Mutating a minibinder against the sulfur oxidation protein SoxZ

The starting design was an 81-residue minibinder that lay against SoxZ, from Campylobacterota, with its first two strands paired to the target's backbone.

Target sequence: MAKMKIKAKEKGGVVKVKAMFTSLMADKEESIKKGIKPEYIKYIVAKVNDAVVFEVSTSGFMSENPLVKFKFNGKSGDEITFTTIDNNEKTETGSEKIK

Starting design: SKESNEFTATVKELGLRKITLRVNGQEDAKVTASRYIRPDGEKKPELLETKIVDAKKGSVPFVFVFDIKKPATVTLKAEID

In silico complex, binder last:
């Protein structure tokens, strides 16, 4: 189960975003021995008003507790929505109002 | 106004690791892309690379490869000017 902590604040038409992602991941070595895929986040996308404002992917490695920071032109009151995809194609979404 | 993107993650798996950061480009803009590494036990990150490329309209991928010799925290930055 992934957890998202999102902070987004606008000042002067610029939104600063900080998001932290925590996932429970099986031990990679034990998972391989058992023939199961370890869970890790491989894709993170953020959207505001259906426009992508941040996007990152990783290829085939575990990223523990990723931290995302970005700035984009936007306004308080709009909603930012994050979607993550893990290596088992499980998606998670979370949203926060821009302050 | 400038846009910027930063991704930080702890990597404990050794060897070559690839991260793709996508930036929404604008015609005639420049993107400054940097990558940093801070091996566990170090206080300050080390800048490994900075490159400046011309952006184009649409989603532009920036591929970063890290050779992880010991567990480390990596940071990628992309700034659009």

Every structure and outcome here was computed rather than measured, with binding predicted from a model's assessment of the interface.

Binder strand 1 ran along the target from Lys71 to Glu64, and strand 2 from Ser59 to Glu55. Between these seams, binder Asn5, Phe7 and Leu21 covered a nonpolar patch formed by target Phe54, Val56, Pro66, Val68 and Phe70. Binder Val11, Glu13, Arg17 and Ile19 gathered around Phe61 in a target loop. Each trial mutated the best design so far, called the template, and was compared with it.

Trial 1 introduced Ser4→Asn/Glu6→Arg/Val11→Met/Arg22→Glu, and predicted binding fell sharply. The strand pairing survived, but binder Arg6 now lay beside target Lys69, and binder Glu22 beside target Glu55, replacing opposite charges with like ones. Binder Met11 also only grazed target Phe61. Repulsion is a plausible cause, although no mutation was tested alone.

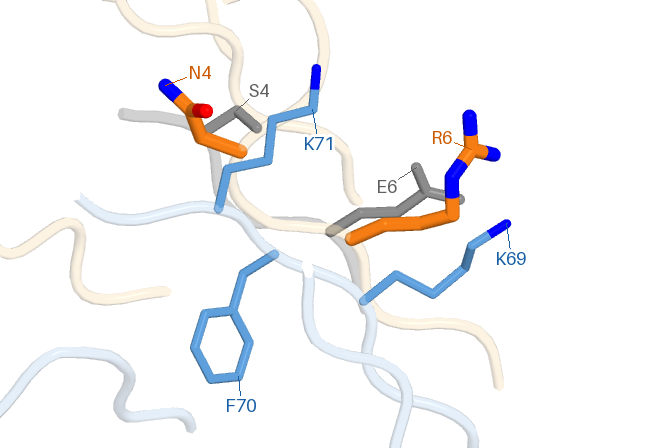
Glu6→Arg and Ser4→Asn near target Lys69, Phe70 and Lys71, with old side chains gray, new ones orange and target residues blue. Dashes in these pictures mark polar contacts in a single prediction; the discussion ignores those that don't recur across predictions.

In trial 2, Glu6→Phe/Thr8→Trp/Leu21→Ser/Arg22→Asn made the modelled interaction much weaker. The binder could not be placed reliably, so its new contacts were unknown. The mutations removed the charges facing target Lys69 and Glu55 and the leucine covering target Phe54 and Val56, any of which may have mattered.

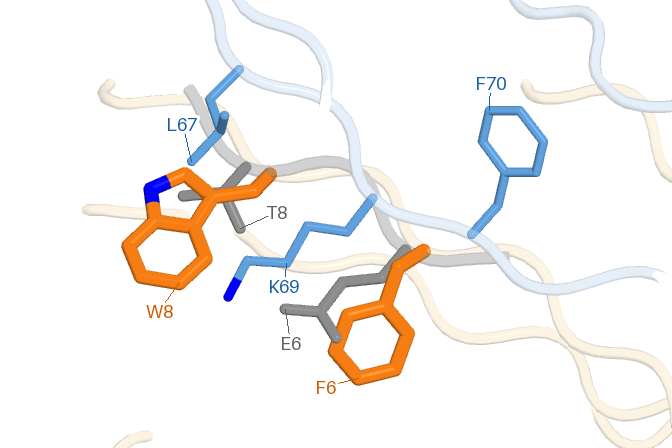
Glu6→Phe and Thr8→Trp with target Leu67, Lys69 and Phe70.

Trial 3 tested Leu21→Tyr alone, and computed binding went down. Like the leucine, the tyrosine reached from strand 2 to target Phe54 and Val56, and binder Asn24 even gained contact with target Val52. The contacts did not explain the loss; perhaps the larger, more rigid ring fitted the patch less well.

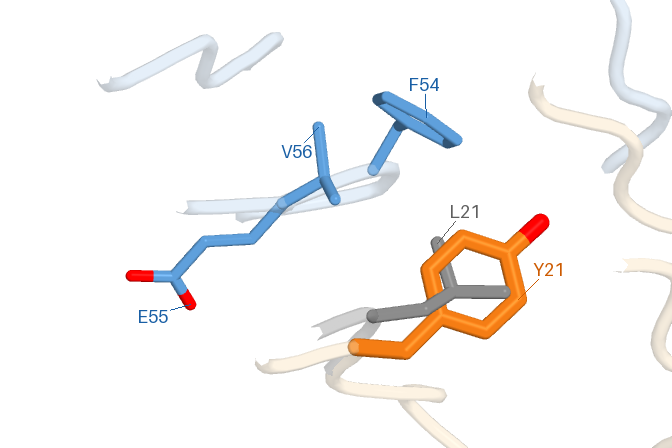
Leu21→Tyr beside target Phe54, Glu55 and Val56.

With Val11→Phe/Leu21→Ser in trial 4, predicted binding was essentially unchanged, and the template was kept. Binder Phe11 still met target Phe61, whose backbone gained a hydrogen bond from binder Arg17. The small Ser21 lost target Phe54 but touched Val56 and hydrogen-bonded to the backbone of Glu55. Gains may have offset losses, and serine here seems unlikely to explain trial 2 by itself.

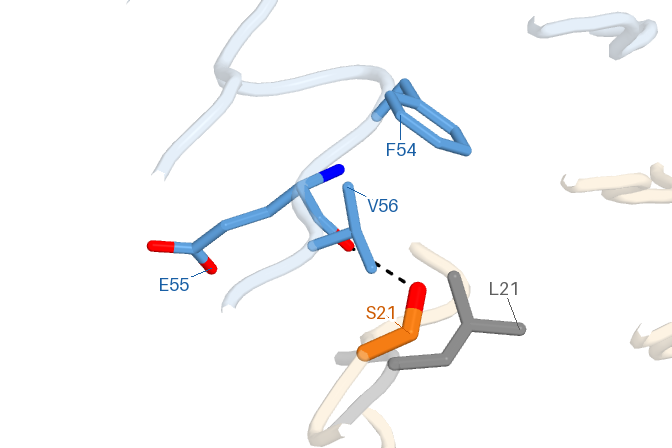
Leu21→Ser beside target Phe54, Glu55 and Val56.

Trial 5, Glu6→Ile/Ala9→Leu, greatly reduced predicted binding. On strand 1, Ile6 still lay against target Lys69 but could not complement its charge. Binder Leu9 pressed against target Met62, Ser63 and Pro66, where alanine had made little contact. Elsewhere, binder Ser1, Asn5 and Leu21 lost target Asn73, Phe54 and Val56, respectively, suggesting that added bulk had shifted the fit.

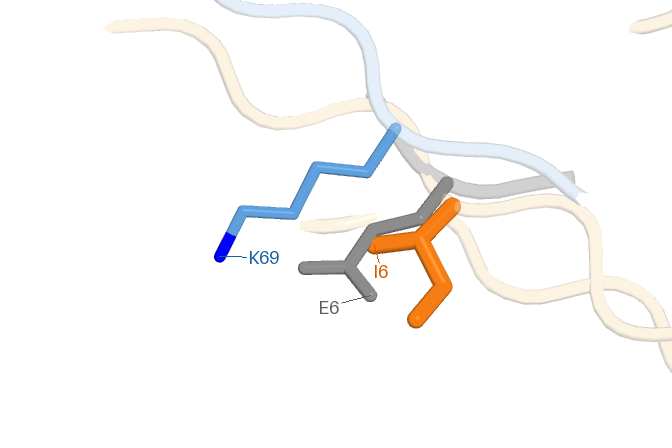
Glu6→Ile next to target Lys69.

Trial 6 combined Glu6→Asn/Phe7→His/Val11→Tyr/Lys18→Gln, and computed binding dropped steeply. No dependable arrangement of the complex emerged. Binder Phe7 had rested among target Val56, Pro66 and Val68, nonpolar surroundings that probably suited histidine less well, and the negative charge beside target Lys69 was again missing.

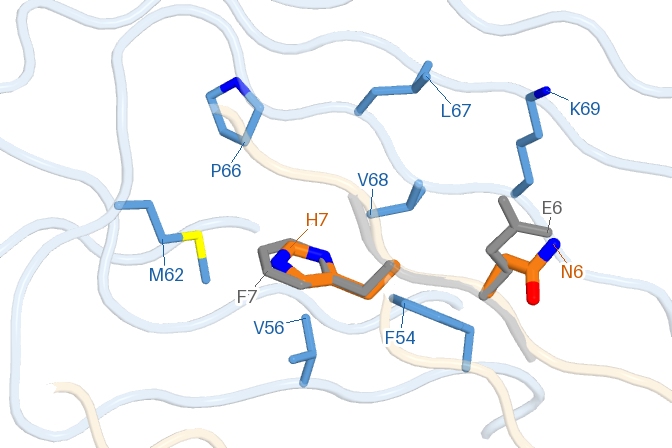
Phe7→His and Glu6→Asn with target residues including Val56, Pro66, Val68 and Lys69.

After Lys12→Glu/Arg17→Pro/Ile19→Gln/Arg22→Met in trial 7, the modelled interaction was far weaker, and the binder's position was uncertain. In the template, binder Lys12 had formed a salt bridge with target Glu64, which glutamate would tend to repel. Proline may also have distorted strand 2, while glutamine put a polar group where binder Ile19 had met target Thr58 and Phe61.

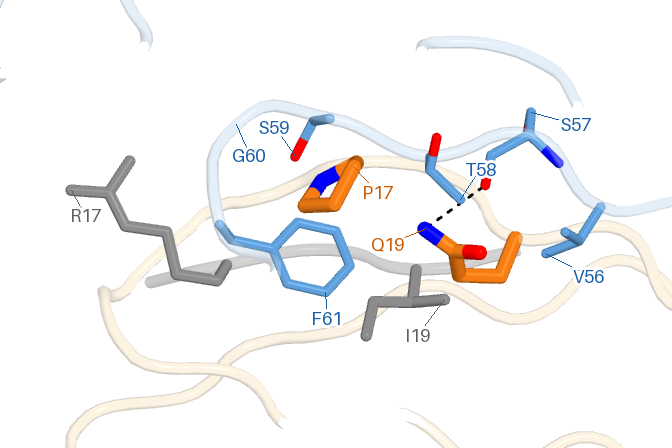
Ile19→Gln and Arg17→Pro along the target stretch from Val56 to Phe61.

Trial 8 made Phe7→Leu/Glu13→Arg/Lys18→Ala/Ile37→Leu, and predicted binding was much reduced. Binder Phe7 had occupied the nonpolar patch, Glu13 had touched target Phe61 and Met62, and Lys18 had paired with target Ser59. Binder Ile37, on strand 3, had no lasting target contact. Without a trustworthy structure, the loss could not be traced to one mutation.

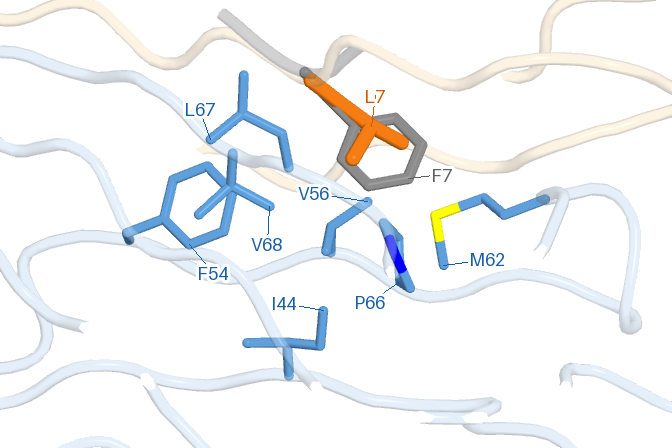
Phe7→Leu with target residues including Ile44, Phe54, Val56, Pro66 and Val68.

In trial 9, Asn5→Trp/Glu13→Trp/Arg17→Met/Leu21→Glu sent computed binding far down. This complex too was poorly defined. Burying a glutamate against target Phe54 and Val56 would be costly, and the tryptophans may have crowded the sites beside target Phe70 and Phe61, but both explanations are inferences from the old contacts.

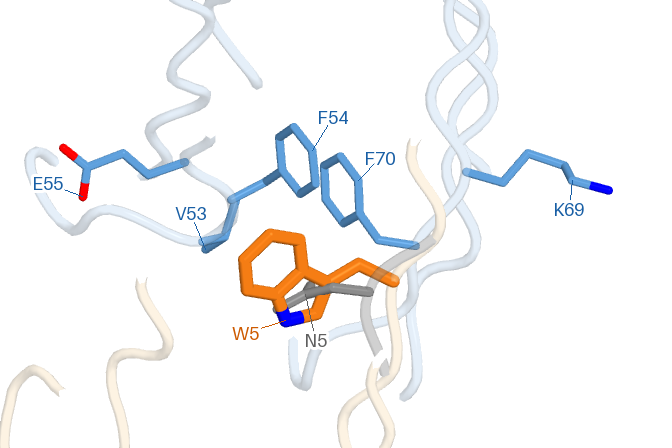
Asn5→Trp near target Val53, Phe54, Glu55, Lys69 and Phe70.

Trial 10, Asn5→Lys/Phe7→Val, left the modelled interaction about as strong as before and was not carried forward. Binder Val7 kept target Val68 but no longer reached Val56 or Pro66. Binder Lys5 retained target Phe54 and Phe70 and added a hydrogen bond to the backbone of Val53, which may have compensated for the missing ring.

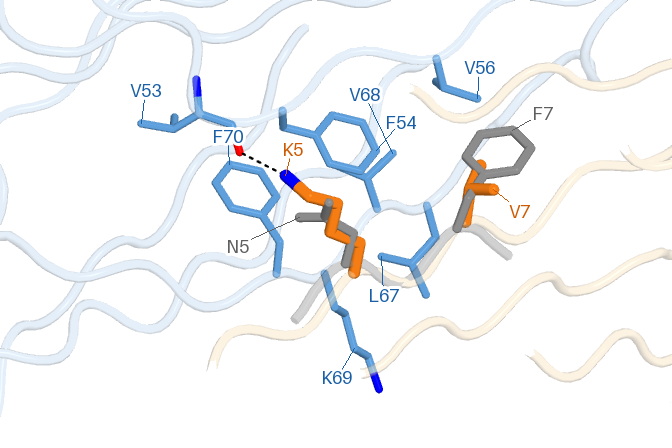
Phe7→Val and Asn5→Lys with target residues including Val53, Phe54, Val68 and Phe70.

Ser1→Leu followed in trial 11, with no appreciable change in predicted binding. The binder's first residue traded a hydrogen bond to target Asn73 for nonpolar contact with target Val14, apparently an even exchange. The starting design remained the template.

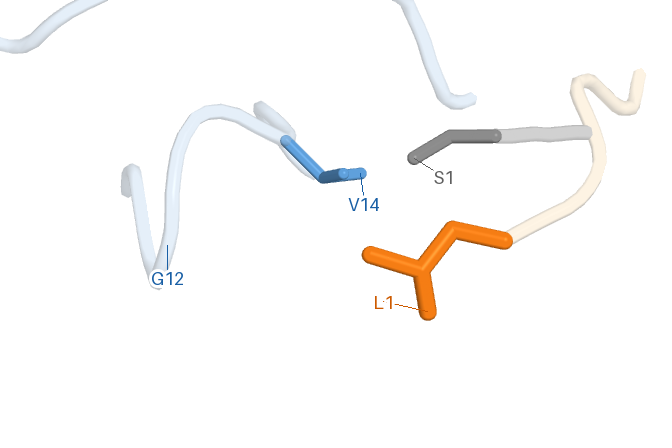
Ser1→Leu near target Gly12 and Val14, with the old binder superimposed on the new pose.

Trial 12 introduced Gly25→Gln, and predicted binding improved. Neither residue, in the loop after strand 2, made persistent contact with the target, but binder Glu3 gained a hydrogen bond to the backbone of target Asn73. The effect was presumably indirect, perhaps because replacing glycine restricted the loop's freedom. This variant became the template.

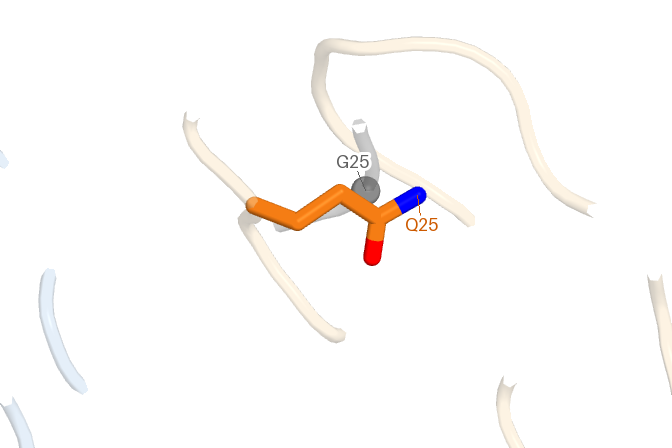
Gly25→Gln, with no target residue near enough to be shown.

In trial 13, Glu3→Gln/Ile19→Leu made the modelled interaction stronger. Binder Gln3 lost the bond to target Asn73 and only brushed Lys71 and Phe72, while binder Gln26 now lay against that asparagine and bonded to its backbone. Binder Leu19 touched target Thr58 as isoleucine had, and binder Lys18 lost a hydrogen bond to target Ser59. The new loop contact may have outweighed the losses. Both mutations joined the template, their separate effects unknown.

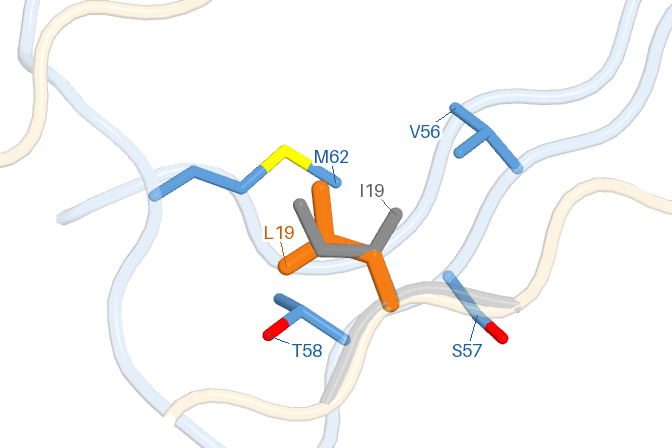
Ile19→Leu among target Val56, Ser57, Thr58 and Met62.

Trial 14 combined Ala9→Val/Lys12→Leu/Lys18→Glu/Ile52→Thr, and computed binding went up. By now binder Lys12 had no stable target contact, whereas Leu12 lay along target Met62, Ser63 and Glu64 and made a main-chain hydrogen bond with Met62. Binder Val9 reached target Pro66, and binder Thr10 settled against target Glu64. Binder Glu18 kept the pairing with target Ser59, while Thr52, on binder strand 4, made no regular contact. A closer fit to the target loop probably helped, and all four mutations were carried forward.

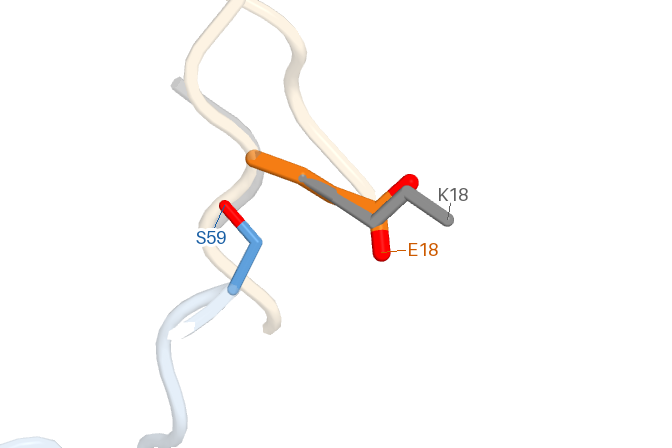
Lys18→Glu next to target Ser59.

With Ser4→Trp/Asn5→Glu/Thr8→Leu/Arg17→Phe in trial 15, predicted binding was greatly reduced. The new side chains added contacts with target Lys71, Phe70, Leu67, Gly60 and Met62. However, binder Thr10 and Val11 no longer rested against target Glu64 and Phe61, and binder Leu12 lost its main-chain bond to target Met62. The added contacts seem to have come at the expense of the fit around the target loop.

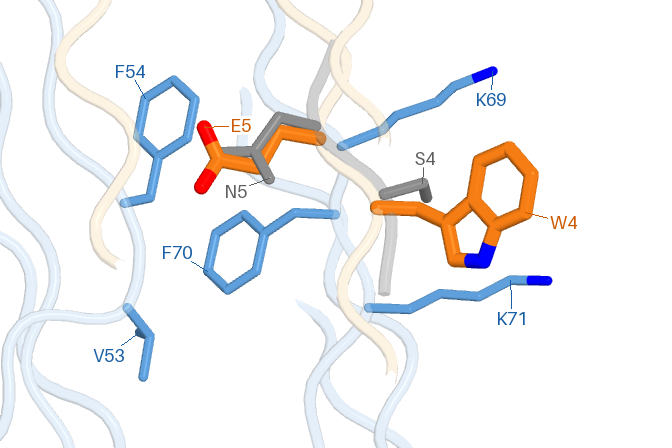
Asn5→Glu and Ser4→Trp near target Val53, Phe54, Lys69, Phe70 and Lys71.

Trial 16 tested Phe7→Ser/Thr8→Trp/Val11→His/Asn24→Ser, and the modelled interaction became far weaker. No reliable placement was found. In the template, binder Phe7 touched target Ile44, Phe54, Val56, Pro66 and Val68, while binder Val11 and Asn24 met target Phe61 and Val52. Polar replacements at positions 7 and 11 plausibly undermined both nonpolar sites at once.

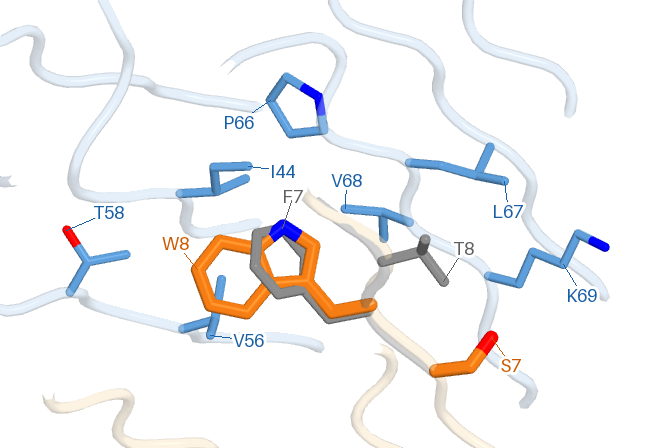
Phe7→Ser and Thr8→Trp, superimposed on the template's pose, near target residues including Ile44, Val56, Leu67 and Val68.

In trial 17, Thr8→Asn left computed binding about level, and the template was retained. Binder Asn8 kept the main-chain hydrogen bond with target Leu67 and also leaned against that residue. This suggested that the position contributed mainly through its backbone, though larger side chains had not been tested there alone.

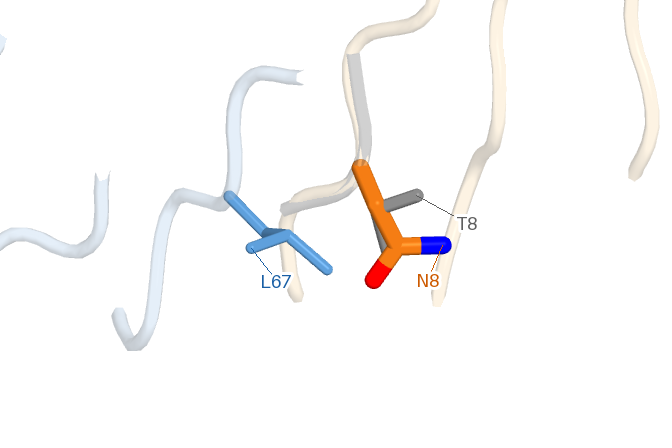
Thr8→Asn next to target Leu67.

The best design was therefore that of trial 14, carrying Glu3→Gln/Ala9→Val/Lys12→Leu/Lys18→Glu/Ile19→Leu/Gly25→Gln/Ile52→Thr. Its predicted binding was far stronger than that of the starting design, and its interface was modelled with confidence.

Final design: SKQSNEFTVTVLELGLRELTLRVNQQEDAKVTASRYIRPDGEKKPELLETKTVDAKKGSVPFVFVFDIKKPATVTLKAEID

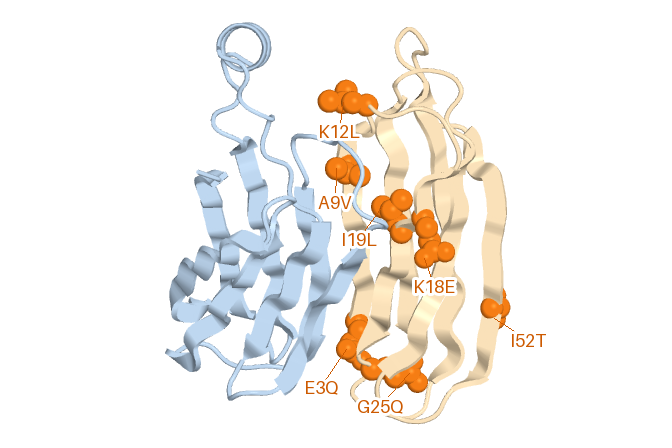
The final complex, with the target pale blue, the binder pale orange and side chains that differ from the start as orange spheres.

Against SoxZ, the predictions favored a binder paired along both backbone seams: positions 4, 6, 8, 10 and 12 with target Lys71, Lys69, Leu67, Glu64 and Met62, and positions 18, 20 and 22 with target Ser59, Ser57 and Glu55. Between the seams, they favored nonpolar side chains, Phe7 and Leu21, over target Phe54 and Val56, although valine at 7 and serine at 21 were each tolerated alongside another mutation. Moderately sized nonpolar residues at binder positions 9, 11, 12 and 19 suited the target loop from Phe61 to Pro66. Binder Glu6 and Arg22 offered opposite charges to target Lys69 and Glu55, glutamine was preferred to glycine at binder position 25, and binder Gln26 supplied hydrogen bonds to target Asn73.

The predictions disfavored tyrosine at binder position 21. With less certainty, because the mutations came in groups, they also argued against removing or reversing the charges at 6 and 22, placing polar residues at 7 or 19, putting proline in strand 2, and adding bulk that gains local contact while loosening the fit elsewhere.